The starting design is a 79-residue helical minibinder that sits on the Mll5668 protein of Mesorhizobium. Its first helix lies against one target helix, its second reaches a loop near the target's C terminus, and its third spans a largely hydrophobic surface formed by two target helices and that loop.

Target sequence: MASYLRQRLAEIQADLALRRPAKRLTFREQVAIATRFLTALGNAKRLLATVHLIDGERTVSDLADLLDLSHSAMCQHLTLLVEQGIVECRAEGTWRYYSCKSEDAKAVIWLLDGLAENNMLPGPPSGPRRP

Starting binder sequence: GVERLLDIAEAGWNELERIAAAGDVERFERVAREEIRRVYEEMERQGGTREATMPYLAFAMLVVPLGQRLRREVARRAS

Co-folded model of the target and the binder:
Amino acid sequence: MASYLRQRLAEIQADLALRRPAKRLTFREQVAIATRFLTALGNAKRLLATVHLIDGERTVSDLADLLDLSHSAMCQHLTLLVEQGIVECRAEGTWRYYSCKSEDAKAVIWLLDGLAENNMLPGPPSGPRRP
Amino acid sequence: GVERLLDIAEAGWNELERIAAAGDVERFERVAREEIRRVYEEMERQGGTREATMPYLAFAMLVVPLGQRLRREVARRAS
Repeated sequence: MASYLRQRLAEIQADLALRRPAKRLTFREQVAIATRFLTALGNAKRLLATVHLIDGERTVSDLADLLDLSHSAMCQHLTLLVEQGIVECRAEGTWRYYSCKSEDAKAVIWLLDGLAENNMLPGPPSGPRRP
Repeated sequence: GVERLLDIAEAGWNELERIAAAGDVERFERVAREEIRRVYEEMERQGGTREATMPYLAFAMLVVPLGQRLRREVARRAS
């Protein structure tokens, strides 16, 4: 009985995983989804925080020190990252520990490294001083 | 604006999908770099604004993993 139920649950979970990408998305729909995810990482402090959080858990104070931010500013960034599902928060006593287990976030960081190696990382916006 | 950038990216994506269907990994990787650079240049021509930068990065985020999956698939078939 327990063996049958475990096998049946695994079959259901495998079927659901196959159905997650069941819809065939157009190119424009895929870009829109990717853009929303990148927007959450589209702040230098949030991106750097995510990089530090991939390697292990850190507190708000650790991250604030690492990124030269006030505690409140770091909290605001972390709240956004948690809301977007990029990082997760674990409470232990009075401390909150953050970490990043998002494979999509890791993929973005690897992508940016590759673009930098090829001199294709976006630079600061060029204003009226266009060449 | 951003529609021109997306038109350039979509044309590149369509070509890359066709190359991927043919299983030509070396051509895919070469053309992918060229198409990513073309979209990057359009983003820069538009001043590197957020409205242009995000779709550019989204395009690269779609293309690079597709190439990695293609390489793995072709290697698997060869074994």

All structures, and all verdicts on whether a change strengthens, weakens or maintains binding, come from computation rather than measurement. Each round modifies the baseline, the best design so far, and is compared with it.

Round 1 tests E10P+L62Y. Binder E10 lies against target F27 and forms a salt bridge with R28, while binder L62 contacts target F27, Q30 and V31. The predicted effect is strongly negative. No reliable binding pose emerges, plausibly because proline disrupts the first helix or tyrosine crowds the leucine site.

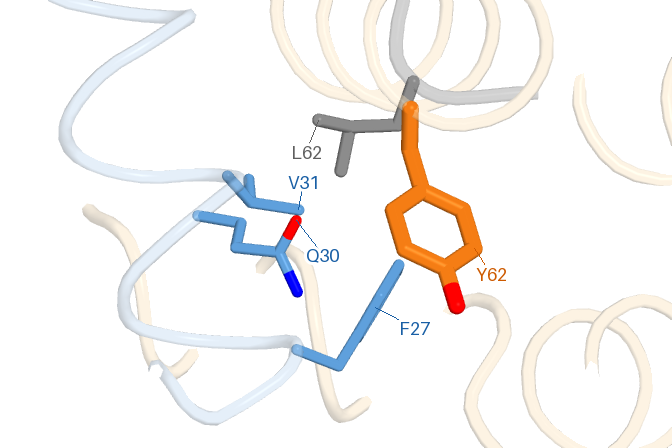
L62Y is overlaid on the earlier pose beside target F27, Q30 and V31, with the old side chain gray, the new one orange and target residues blue. Throughout, dashed lines are the polar contacts of just the one model drawn; some don't hold up in repeat predictions, and the text doesn't count them.

Round 2 makes Y56M+L62I. Binder Y56 rests on target L115 and P122 and hydrogen-bonds to the M120 backbone; binder L62 meets target F27, Q30 and V31. Predicted affinity falls sharply, leaving the binder's placement uncertain. Methionine lacks the ring and hydroxyl, and β-branched isoleucine suits helices less well than leucine, so either could be responsible.

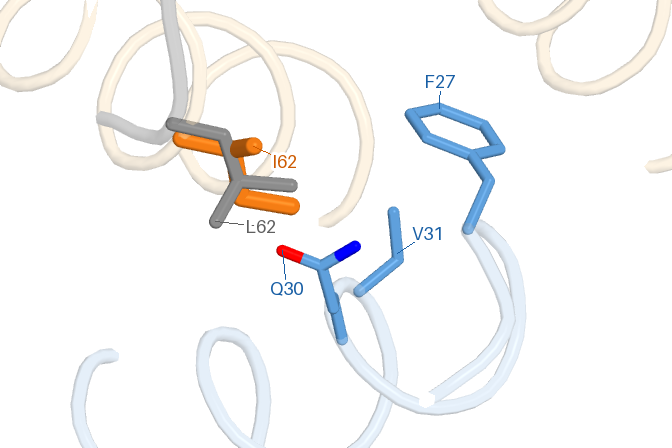
L62I is shown with target F27, Q30 and V31.

In round 3, M43F+Y56F alters two residues that touch target P122. A large predicted loss follows, without a dependable pose. Removing the tyrosine hydroxyl probably sacrifices the bond to target M120, and a rigid ring at binder position 43 may fit the loop poorly.

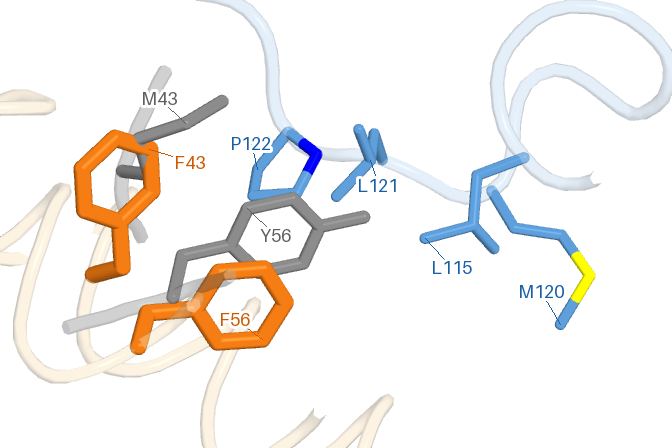
Y56F and M43F appear with target L115, M120, L121 and P122.

Round 4 combines Y56V+A60S, replacing the loop-binding tyrosine and an alanine that nestles against target L111 and L115. Predicted affinity falls steeply, and the complex cannot be modelled reliably. Valine may be too short to reach the loop, while serine brings a hydroxyl to a nonpolar patch.

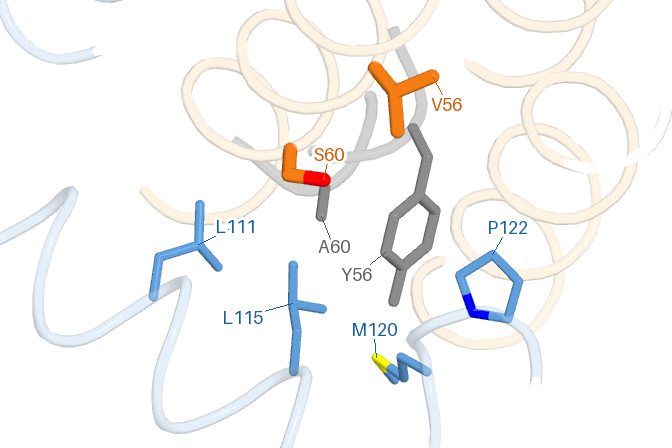
Y56V and A60S are shown with target L111, L115, M120 and P122.

Round 5, A9I+A60S, changes the alanine beside target F27 and again the one facing target L111 and L115. The predicted loss is large, with no settled pose. Both sites may have little spare room, although neither change is tested alone.

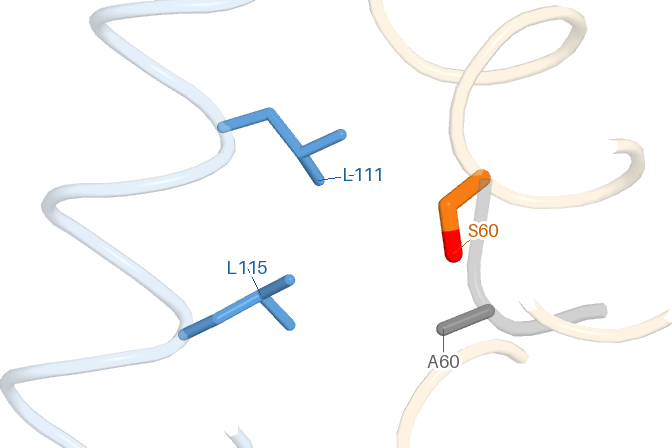
A60S is drawn beside target L111 and L115.

Round 6 introduces P65L+Q68R at third-helix positions that make no consistent target contact. The predicted effect is positive, and this design becomes the baseline. Binder R68 lies against target A107 and W110, binder L65 grazes target A107, and binder L62 trades target F27 for A34. The gain may reflect arginine's long reach, a more regular helix without proline, or both.

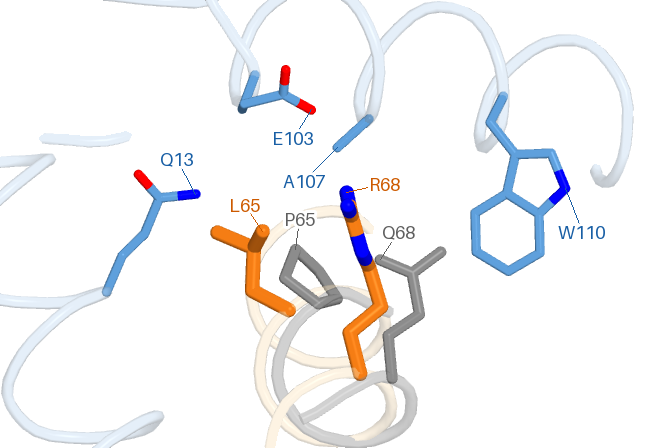
Q68R and P65L appear with target Q13, E103, A107 and W110, the old binder overlaid on the new pose.

Round 7 applies E10F+L62P. Binder E10 engages target F27 and R28, and binder L62 now contacts target Q30, V31 and A34. Predicted affinity falls far below the baseline, and no trustworthy pose is found. Phenylalanine cannot keep the salt bridge, and proline probably distorts the helix where it meets the target.

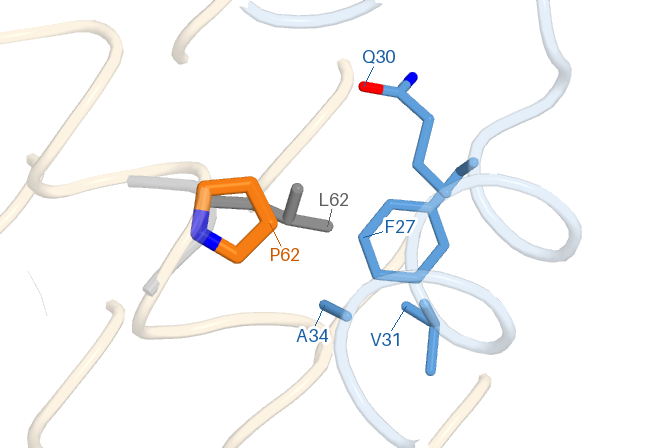
L62P is overlaid on the earlier pose with target F27, Q30, V31 and A34.

In round 8, L6W+A58V enlarges a leucine touching target R28 and V31 and an alanine touching target V31 and A34. The result is a large predicted loss. The pose is uncertain, but extra bulk may hold the binder away from this target helix.

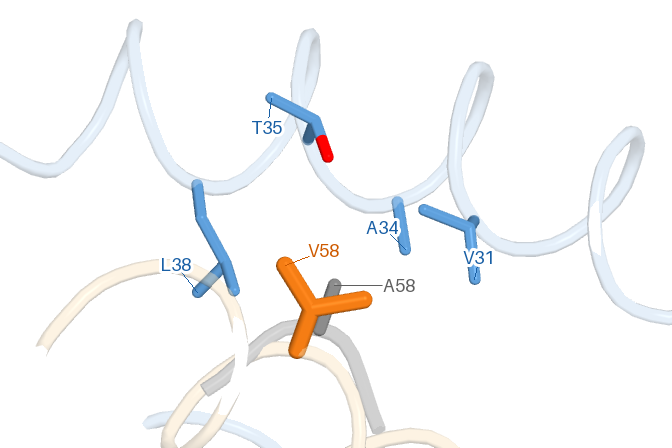
A58V is shown with target V31, A34, T35 and L38.

Round 9 tests E3Q+E10W. Both binder glutamates form salt bridges with target R28, and the second also touches target F27. Predicted affinity falls. Binder Q3 hydrogen-bonds to target R28, binder W10 rests on target F27, and binder M61 gains contact with target D104. These contacts apparently do not compensate for the lost charge pairing.

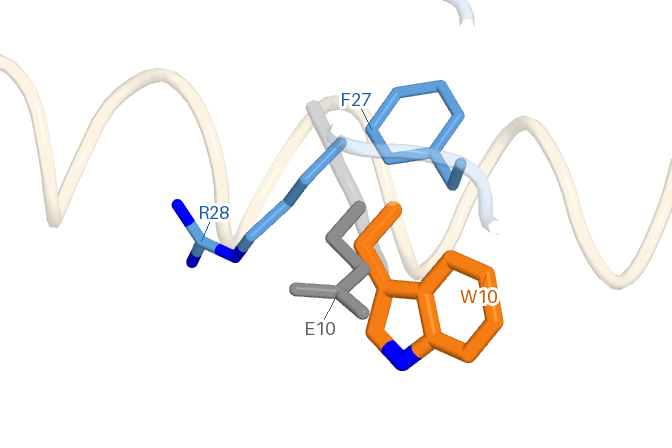
E10W appears beside target F27 and R28.

Round 10 makes E17M+F59G. Binder E17 has no persistent partner on the target, whereas binder F59 leans on target F27. The predicted effect is strongly negative, with no reliable placement. Glycine is the likelier cause, since it removes aromatic packing and tends to destabilize helices.

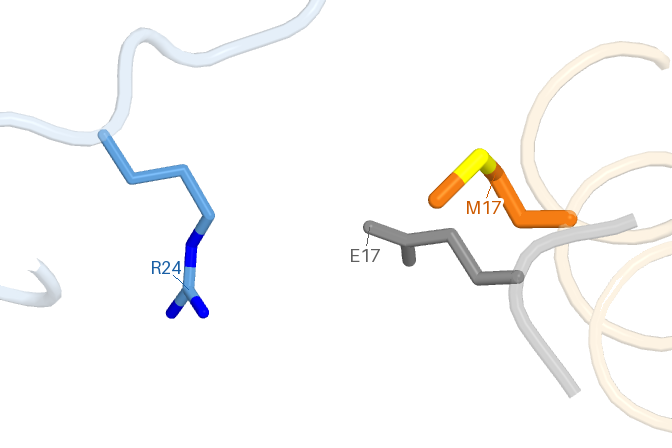
E17M is drawn with target R24.

Round 11, A21R+A58I, replaces one alanine that brushes target R19 and another that faces target V31 and A34. Predicted affinity falls sharply, and the pose is unresolved. As with valine, a branched side chain may be too large for binder position 58, though the arginine could also contribute.

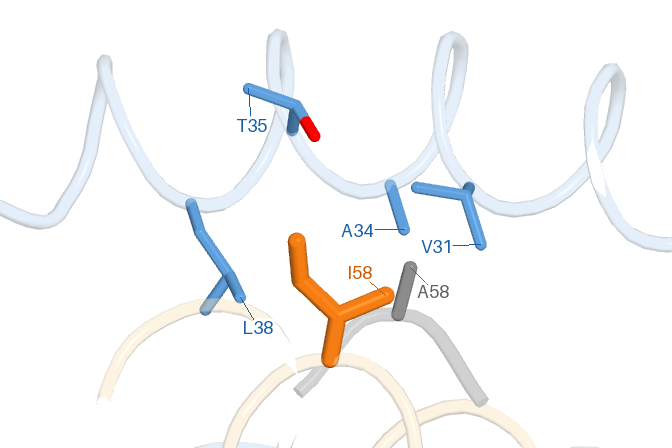
A58I is shown with target V31, A34, T35 and L38.

Round 12 pairs A9I+R69K. Binder A9 abuts target F27, and binder R69 only just reaches target R19. There is a large predicted loss and no dependable pose. Because lysine preserves the charge and A9I also featured in round 5, crowding near target F27 is the simpler explanation.

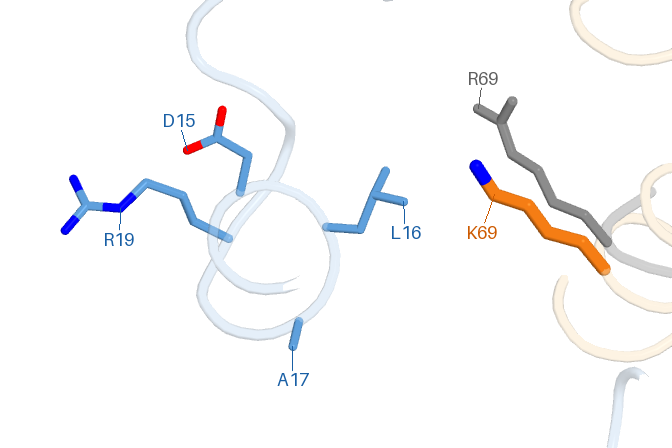
R69K appears with target D15, L16, A17 and R19.

Round 13 introduces T53S+M61F. Binder T53 touches target P122, and binder M61 sits among target A34, F37, L38 and V108. Predicted affinity rises sharply, and both changes join the baseline. Each new residue keeps the same partners, so the contacts alone do not explain the gain. A rigid phenyl ring may fill the hydrophobic pocket between the target helices better, but the serine's contribution cannot be separated.

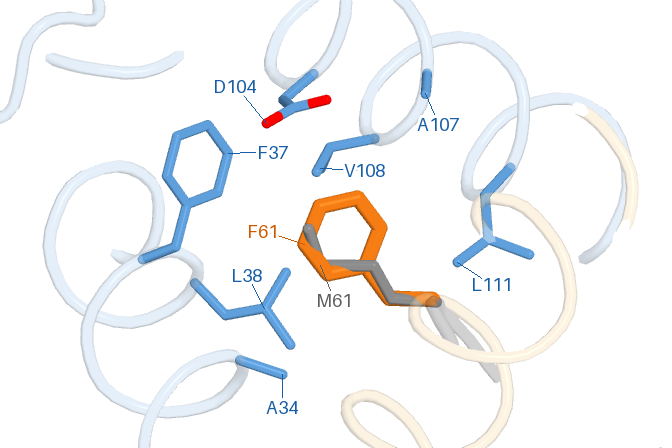
M61F is shown among target A34, F37, L38, D104, A107, V108 and L111.

In round 14, F61W+V64Y enlarges that pocket residue and a valine lying on target W110 and L111. The predicted effect is strongly negative. Binder W61 adds contacts with target D104, A107 and L111, while binder Y64 exchanges target L111 for A107. The larger rings may overfill the site despite touching more of it.

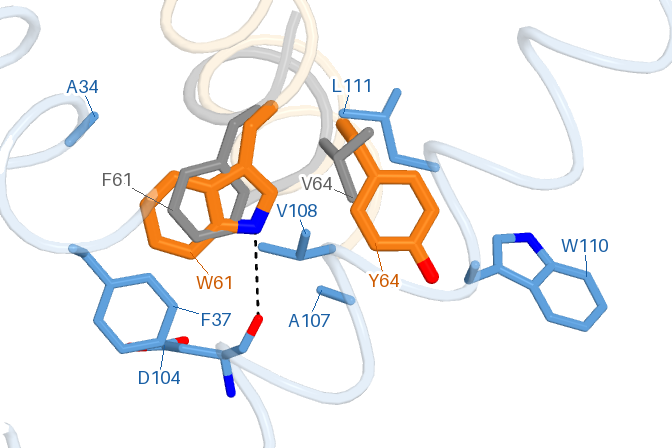
F61W and V64Y appear with target A34, F37, D104, A107, V108, W110 and L111.

Round 15 tests P55A+R69P, at third-helix positions with no sustained target contact in the baseline. A predicted gain results, and both changes are carried forward. Neither new residue engages the target consistently, so contacts offer no explanation; an altered helix shape is one possibility.

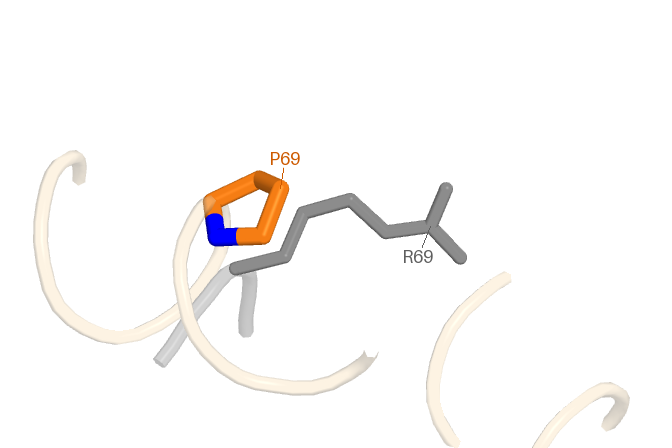
R69P is shown with no target residue near enough to draw.

Round 16 makes D7E+F61L. Binder D7 forms a salt bridge with target R28, and binder F61 contacts target A34, F37, L38, D104 and V108. Predicted affinity falls. Binder E7 merely skims target R28, and binder L61 retains only target L38 and V108, suggesting poorer charge pairing and an underfilled pocket.

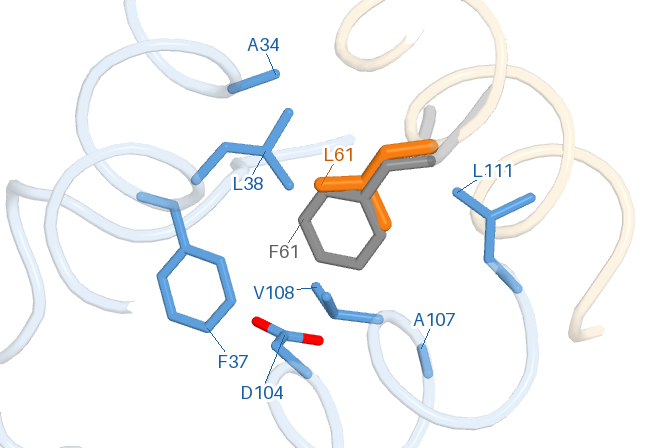
F61L is drawn among target A34, F37, L38, D104, A107, V108 and L111.

Round 17, Y56F+F61Y, removes the hydroxyl from the tyrosine bonded to target M120 and adds one to the ring in the pocket. The predicted effect is negative. Binder F56 still touches target L115 and P122 but loses the hydrogen bond, and binder Y61 loses target L38 and D104. A hydroxyl seems useful at the loop and unwelcome in the pocket, although the two effects are not isolated.

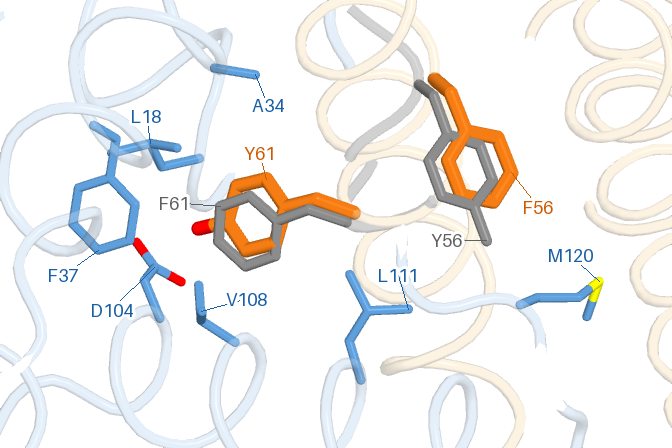
F61Y and Y56F appear with target L18, A34, F37, D104, V108, L111 and M120.

The best design overall comes from round 15 and carries T53S+P55A+M61F+P65L+Q68R+R69P. It shows a large predicted gain over the start, and its interface is modelled with confidence.

Final binder sequence: GVERLLDIAEAGWNELERIAAAGDVERFERVAREEIRRVYEEMERQGGTREASMAYLAFAFLVVLLGRPLRREVARRAS

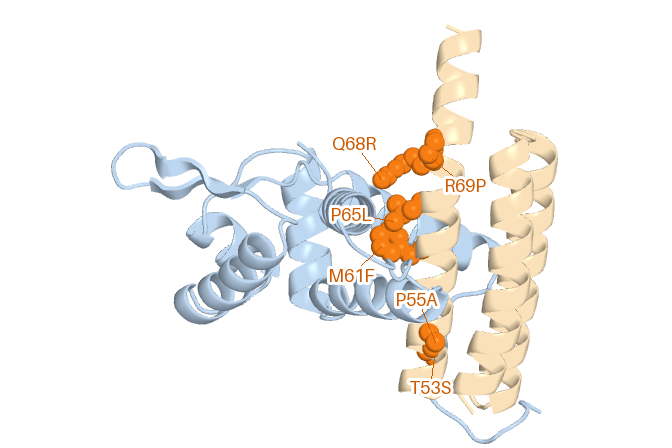
The final complex is shown with the target pale blue, the binder pale orange and side chains that differ from the start as orange spheres.

Since changes were always paired, the preferences at individual positions are inferences. The predictions favor a hydrophobic third helix with phenylalanine at binder position 61, in the pocket lined by target A34, F37, L38 and V108, and tyrosine at binder position 56, bonded to the target M120 backbone. Around these they favor leucine at 62, valine at 64 and arginine at 68, which in the final model forms a salt bridge with target D104. Target R28 is best met by acidic residues on the first helix, with binder E3 and D7 supplying the final salt bridges, and target F27 by the packing of binder A9, E10, W13 and F59.

The predictions disfavor designs that enlarge the binder's alanines at 9, 58 or 60, remove the acids near target R28, strip the ring from 59 or the hydroxyl from 56, or make the ring at 61 larger or more polar. Proline is accommodated at binder position 69, off the contact surface, but appears best avoided at interface positions such as 10 and 62.